Changing a minibinder against a bacterial ferredoxin domain

The target was a bacterial 2Fe-2S ferredoxin-type domain-containing protein: MAKIYVTDASGTDQVVDASNGDSLMNALLEAGVDGMLADCGGGCACATCHCYIEGDGMSLVGEVNAIENVMLDSAASERRENSRLSCQIDISDALDGLTVTVAENG

The starting minibinder was: GEYELVREIERVFRRVERKARRIGLKVRAELLPGPQYYKRYDPFEGVKDYGAIKDMMKDVIRLIKLLRRLARMRGFKRILVSFRPLTEREKHQ

Every structure and every effect reported here rests on computed predictions, not measurements.

The first variant put valine in place of the binder's helical Ile53, which grazed the target's Ile67 and Met71, and phenylalanine in place of Leu80, a strand residue resting on target Cys40. The calculation disfavored it. Phe80 also reached target Gly41, but binder Tyr41 lost its hydrogen bond to the Cys40 backbone, so the larger ring may have disturbed that arrangement.

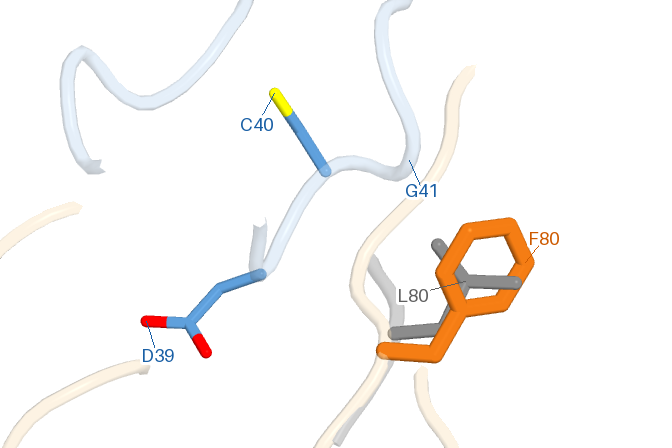
Phenylalanine in place of Leu80 near target Asp39, Cys40 and Gly41, with the old side chain gray, the new one orange and target residues blue. The close-ups each come from a single predicted structure, whose polar contacts are dashed; only those that persist from model to model count as bonds in the text.

In a binder loop, arginine went in place of Gln36, which brushed target Asn26 and Leu29, and threonine in place of Arg40, which formed a salt bridge with target Asp90. This was a poorer predicted binder. Arg36 added no contact, and Thr40 hydrogen-bonded to the target's Cys87 backbone, probably an inadequate substitute for the charge pair.

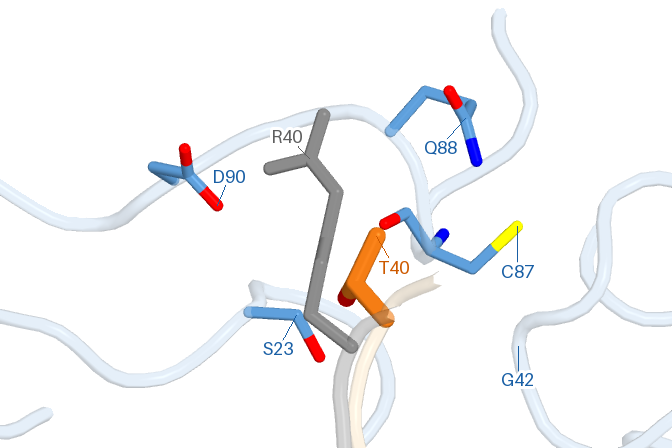
Threonine in place of Arg40, with target Cys87, Gln88 and Asp90.

Next came phenylalanine in place of both Tyr37 and Tyr38 in that loop. Tyr37 hydrogen-bonded to target Asp22 and leaned on Asn26, while Tyr38 lay against Met25, Leu29 and Gly41 and made a backbone hydrogen bond with Asn26. The result was a predicted loss, with no reliable model of the complex. Phenylalanine lacks the hydroxyl that could bond to Asp22, which may explain it.

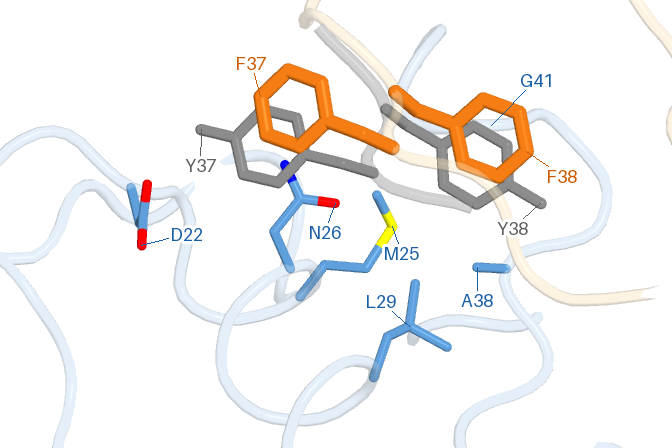
Phenylalanine in place of Tyr37 and Tyr38, with target Asp22, Met25, Asn26 and Leu29.

Another variant had leucine in place of Tyr38, the ring on target Met25 and Leu29, and phenylalanine in place of Leu80, beside target Cys40. It was far inferior by the score and could not be placed with confidence. Phe80 had allowed a credible complex earlier, so suspicion fell on leucine covering less surface than tyrosine.

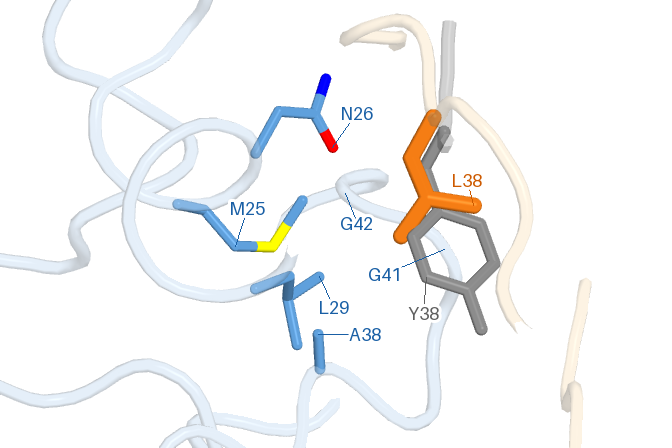
Leucine in place of Tyr38, with target Met25, Asn26, Leu29 and Gly41.

The binder's second helix received leucine in place of Ile53, at the fringe of target Ile67 and Met71, and proline in place of Lys54, which lay on target Val70. The calculation disfavored the pair, although Leu53 settled against Met71 and Pro54 still met Val70. Proline lacks the backbone NH that a helix uses, so strain was a plausible cause.

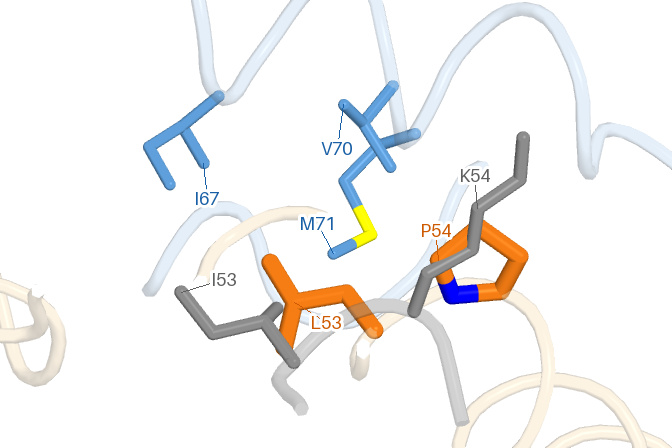
Leucine in place of Ile53 and proline in place of Lys54, with target Ile67, Val70 and Met71.

Tryptophan was then tried in place of helical Val60, which just reached target Ala45, with lysine in place of the strand residue Arg78, which hydrogen-bonded to the backbone of target Met36 and Leu37. A predicted loss followed, and the binder's placement was uncertain. Tryptophan may have been too bulky, or lysine less able to span neighboring carbonyls.

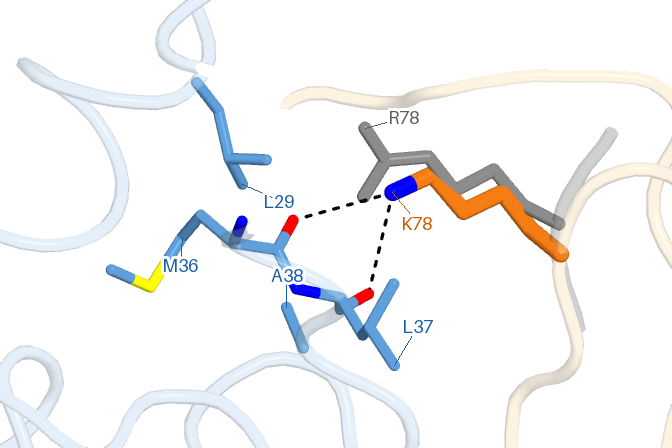
Lysine in place of Arg78, with target Met36, Leu37 and Ala38.

Arginine went in place of Tyr3, a first-helix residue with no lasting target contact, and glutamate in place of Lys39, a loop residue that skimmed target Gly41. This better predicted binder became the incumbent. Neither position gained a contact, though binder Arg40 picked up a hydrogen bond to the target's Gly21 backbone. Any benefit was presumably indirect.

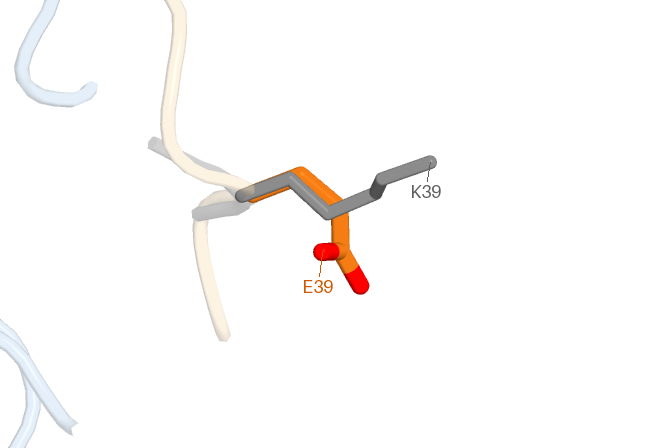
Glutamate in place of Lys39, with no target residue near enough to draw.

On that background, glycine went in place of Tyr41 and leucine in place of Phe44. The loop's Tyr41 had bonded to the target's Cys40 backbone and covered Gly42 and Gly43, while Phe44 touched Ala45, Ile67 and Met71. The variant was inferior by the score. Gly41 of the binder lost the bond and most of the packing, and Leu44 missed Met71, suggesting that the smaller residues left this surface underfilled.

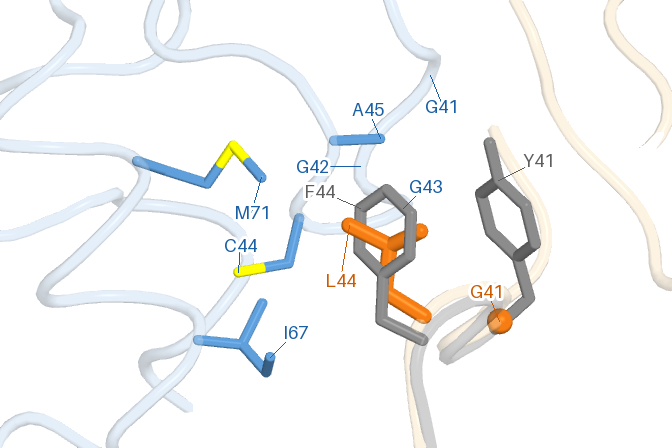
Glycine in place of Tyr41 and leucine in place of Phe44, with target Gly42, Gly43, Ala45, Ile67 and Met71.

The following variant carried aspartate in place of Glu39, at the edge of target Gly41, and histidine in place of Lys54, on target Val70. It was strongly disfavored by the calculation. Both new residues kept their predecessors' contacts, and binder Ile61 even gained one with target Ser74, so the contacts left the drop unexplained.

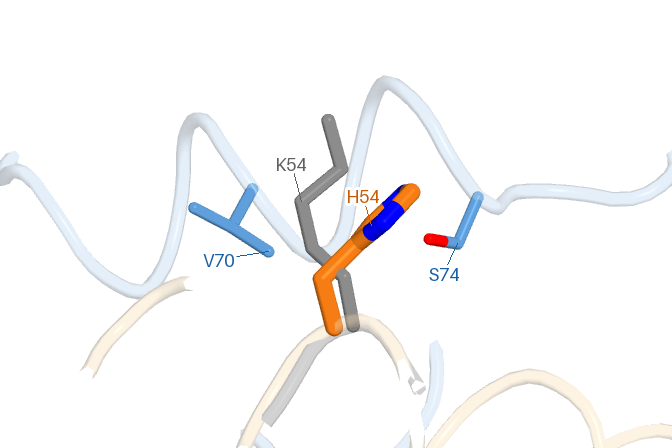
Histidine in place of Lys54, with target Val70 and Ser74.

Tyrosine in place of helical Arg68, which formed a salt bridge with target Asp39, was combined with glycine in place of Leu80, which sat on target Cys40. The predicted loss was large, and no dependable pose emerged. Tyrosine cannot supply the positive charge, while glycine removes a packing side chain and tends to loosen strands. Either could have been responsible.

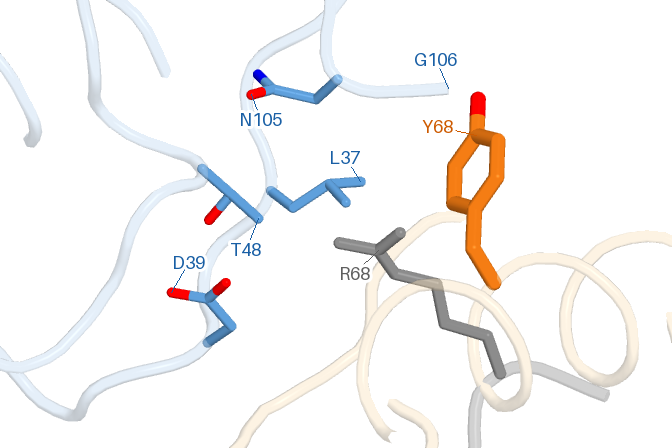
Tyrosine in place of Arg68, with target Leu37, Asp39 and Thr48.

Leucine was put in place of Tyr41, the ring over target Gly42 and Gly43, and arginine in place of helical Ile61, which rested on target Ala75. This made a poorer predicted binder. Leu41 made no bond to the target's Cys40 and scarcely met the glycines, while Arg61 only brushed Ser74. Glycines expose their backbone, which a flat ring probably covers better than a branched chain.

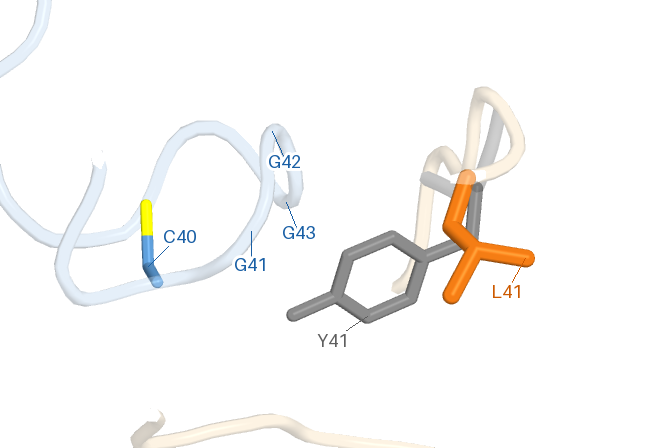
Leucine in place of Tyr41, with target Cys40, Gly41, Gly42 and Gly43.

The loop next took valine in place of Glu39, still marginal to target Gly41, and phenylalanine in place of Arg40, then bonded to target Gly21 and Asp90. The variant was far inferior by the score, with no trustworthy docking. Neither of arginine's polar interactions is available to phenylalanine, a likely cost, though valine may have contributed.

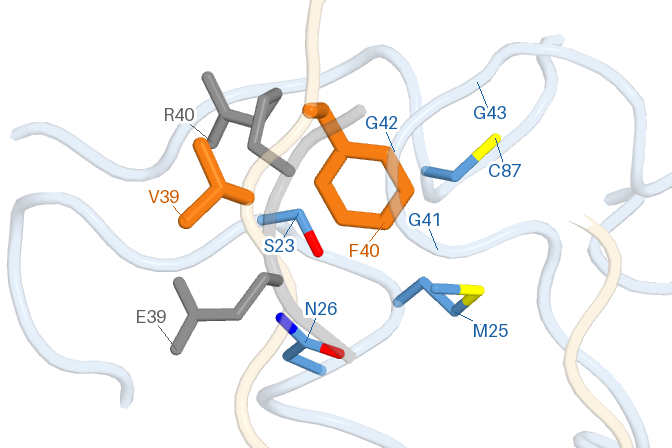
Valine in place of Glu39 and phenylalanine in place of Arg40, with target Ser23, Asn26, Gly42 and Cys87.

Leucine went in place of helical Ile64, which pressed against target Asp39, and threonine in place of Ser82, a strand residue without a consistent target contact. The calculation favored this variant, making it the incumbent. Leu64 stayed on Asp39, and Thr82 lightly touched target Cys40. The contacts revealed little, but leucine generally suits helices and threonine suits strands, so the binder's own structure may have benefited.

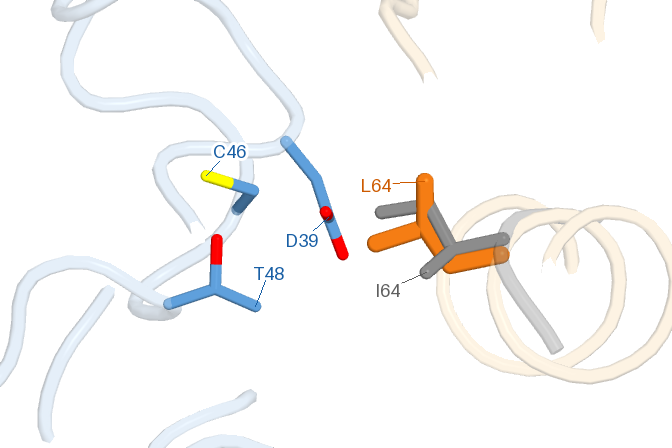
Leucine in place of Ile64, with target Asp39, Cys46 and Thr48.

Tryptophan was introduced in place of both Arg40, the partner of target Asp90, and Val81, whose strand backbone hydrogen-bonded to that of target Asp39. The outcome was a much poorer predicted binder. Trp81 kept its bond and added packing on Asp39, but Trp40 only skimmed the target's glycines 41 to 43, and binder Tyr37 lost hold of Asp22 and Asn26. Without the salt bridge, the loop may have slipped.

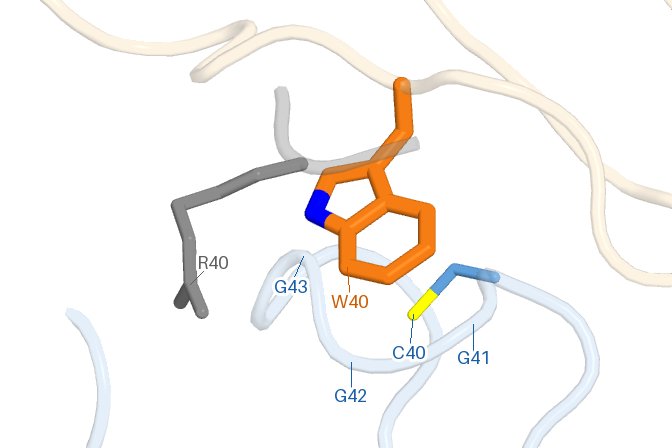
Tryptophan in place of Arg40 near target Cys40, Gly41, Gly42 and Gly43, with the old binder laid onto the new pose.

A further variant used phenylalanine in place of Tyr37, still bonded to target Asp22, and aspartate in place of the loop's Pro43, which lay on target Gly43. It was heavily disfavored by the calculation and lacked a convincing pose. The missing hydroxyl was again a suspect, but so was trading a rigid proline for a negative charge beside an acidic target.

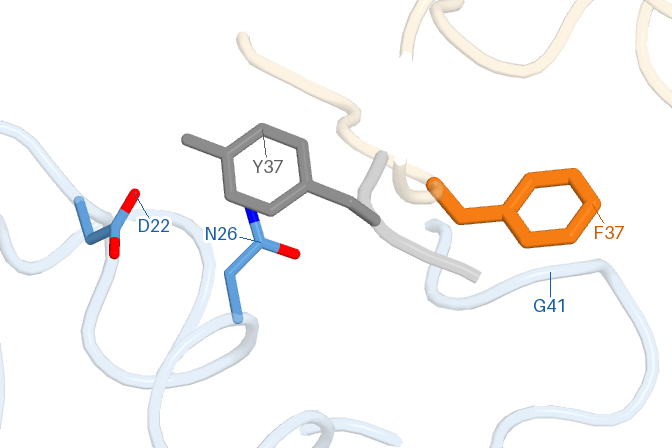
Phenylalanine in place of Tyr37, with target Asp22, Asn26 and Gly41.

Asparagine in place of Arg68 and valine in place of the strand's Ile79 altered two partners of target Asp39, one through a salt bridge and one through packing. A large predicted loss resulted. Asn68 offered only a neutral hydrogen bond, and Val79 hardly reached target Ala38 and Asp39. The shorter side chains seemed to hold this aspartate less well.

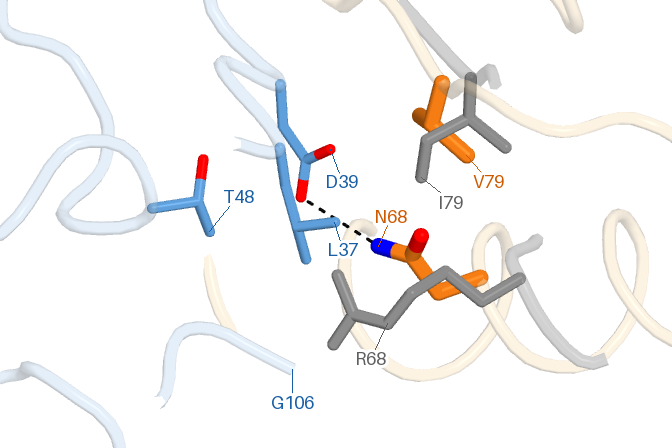
Asparagine in place of Arg68 and valine in place of Ile79, with target Leu37, Asp39 and Thr48.

Arginine went in place of Tyr37, which touched target Asp22 and Asn26, and glutamate in place of Asp42, a loop residue with no persistent target contact. This was a predicted gain and became the incumbent. Arg37 formed salt bridges with target Asp22 and Glu30 while staying on Asn26, and the longer Glu42 hydrogen-bonded to target Gln88. Both plausibly helped, though neither was tested alone.

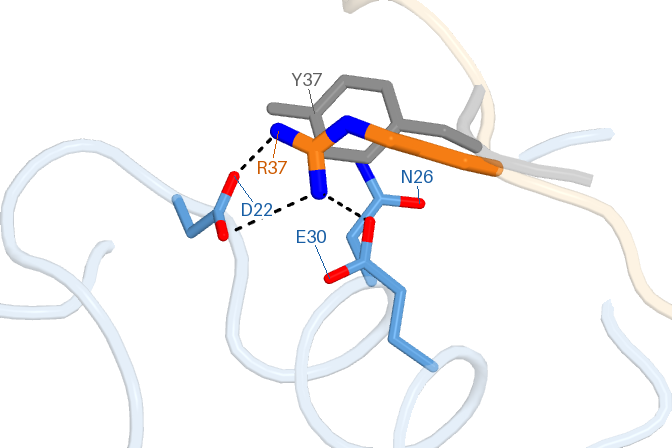
Arginine in place of Tyr37, with target Asp22, Asn26 and Glu30.

That variant was the best overall, carrying Arg3, Arg37, Glu39, Glu42, Leu64 and Thr82. It was far superior to the start by the score, with a confidently modelled interface: GERELVREIERVFRRVERKARRIGLKVRAELLPGPQRYERYEPFEGVKDYGAIKDMMKDVIRLLKLLRRLARMRGFKRILVTFRPLTEREKHQ

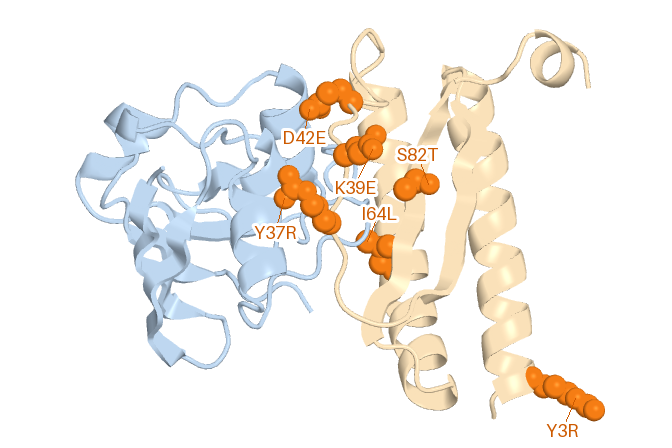
The final complex, with the target pale blue, the binder pale orange and side chains that differ from the start as orange spheres.

With changes always made in pairs, the lessons for single positions remain inferences. The predictions favored arginines facing the target's acidic residues: binder position 37 for Asp22 and Glu30, position 40 for Asp90 and position 68 for Asp39. They also favored aromatic rings, with binder Tyr38 on target Met25 and Leu29, Tyr41 over the glycine-rich loop, and Phe44 on Ala45, Ile67 and Met71.

Around target Asp39 and Cys40, the preferred design used aliphatic Leu64, Ile79 and Leu80, plus the backbone bond from Val81. Binder Glu42 reached target Gln88 and Arg78 bonded to the Met36 backbone, while Tyr50, Lys54, Met57 and Ile61 lined the target's surface from Ala66 to Ala75. The predictions argued against uncharged residues at binder positions 40 and 68, phenylalanine at 37 or 80, smaller residues in place of the three rings, and proline within the contacting helix.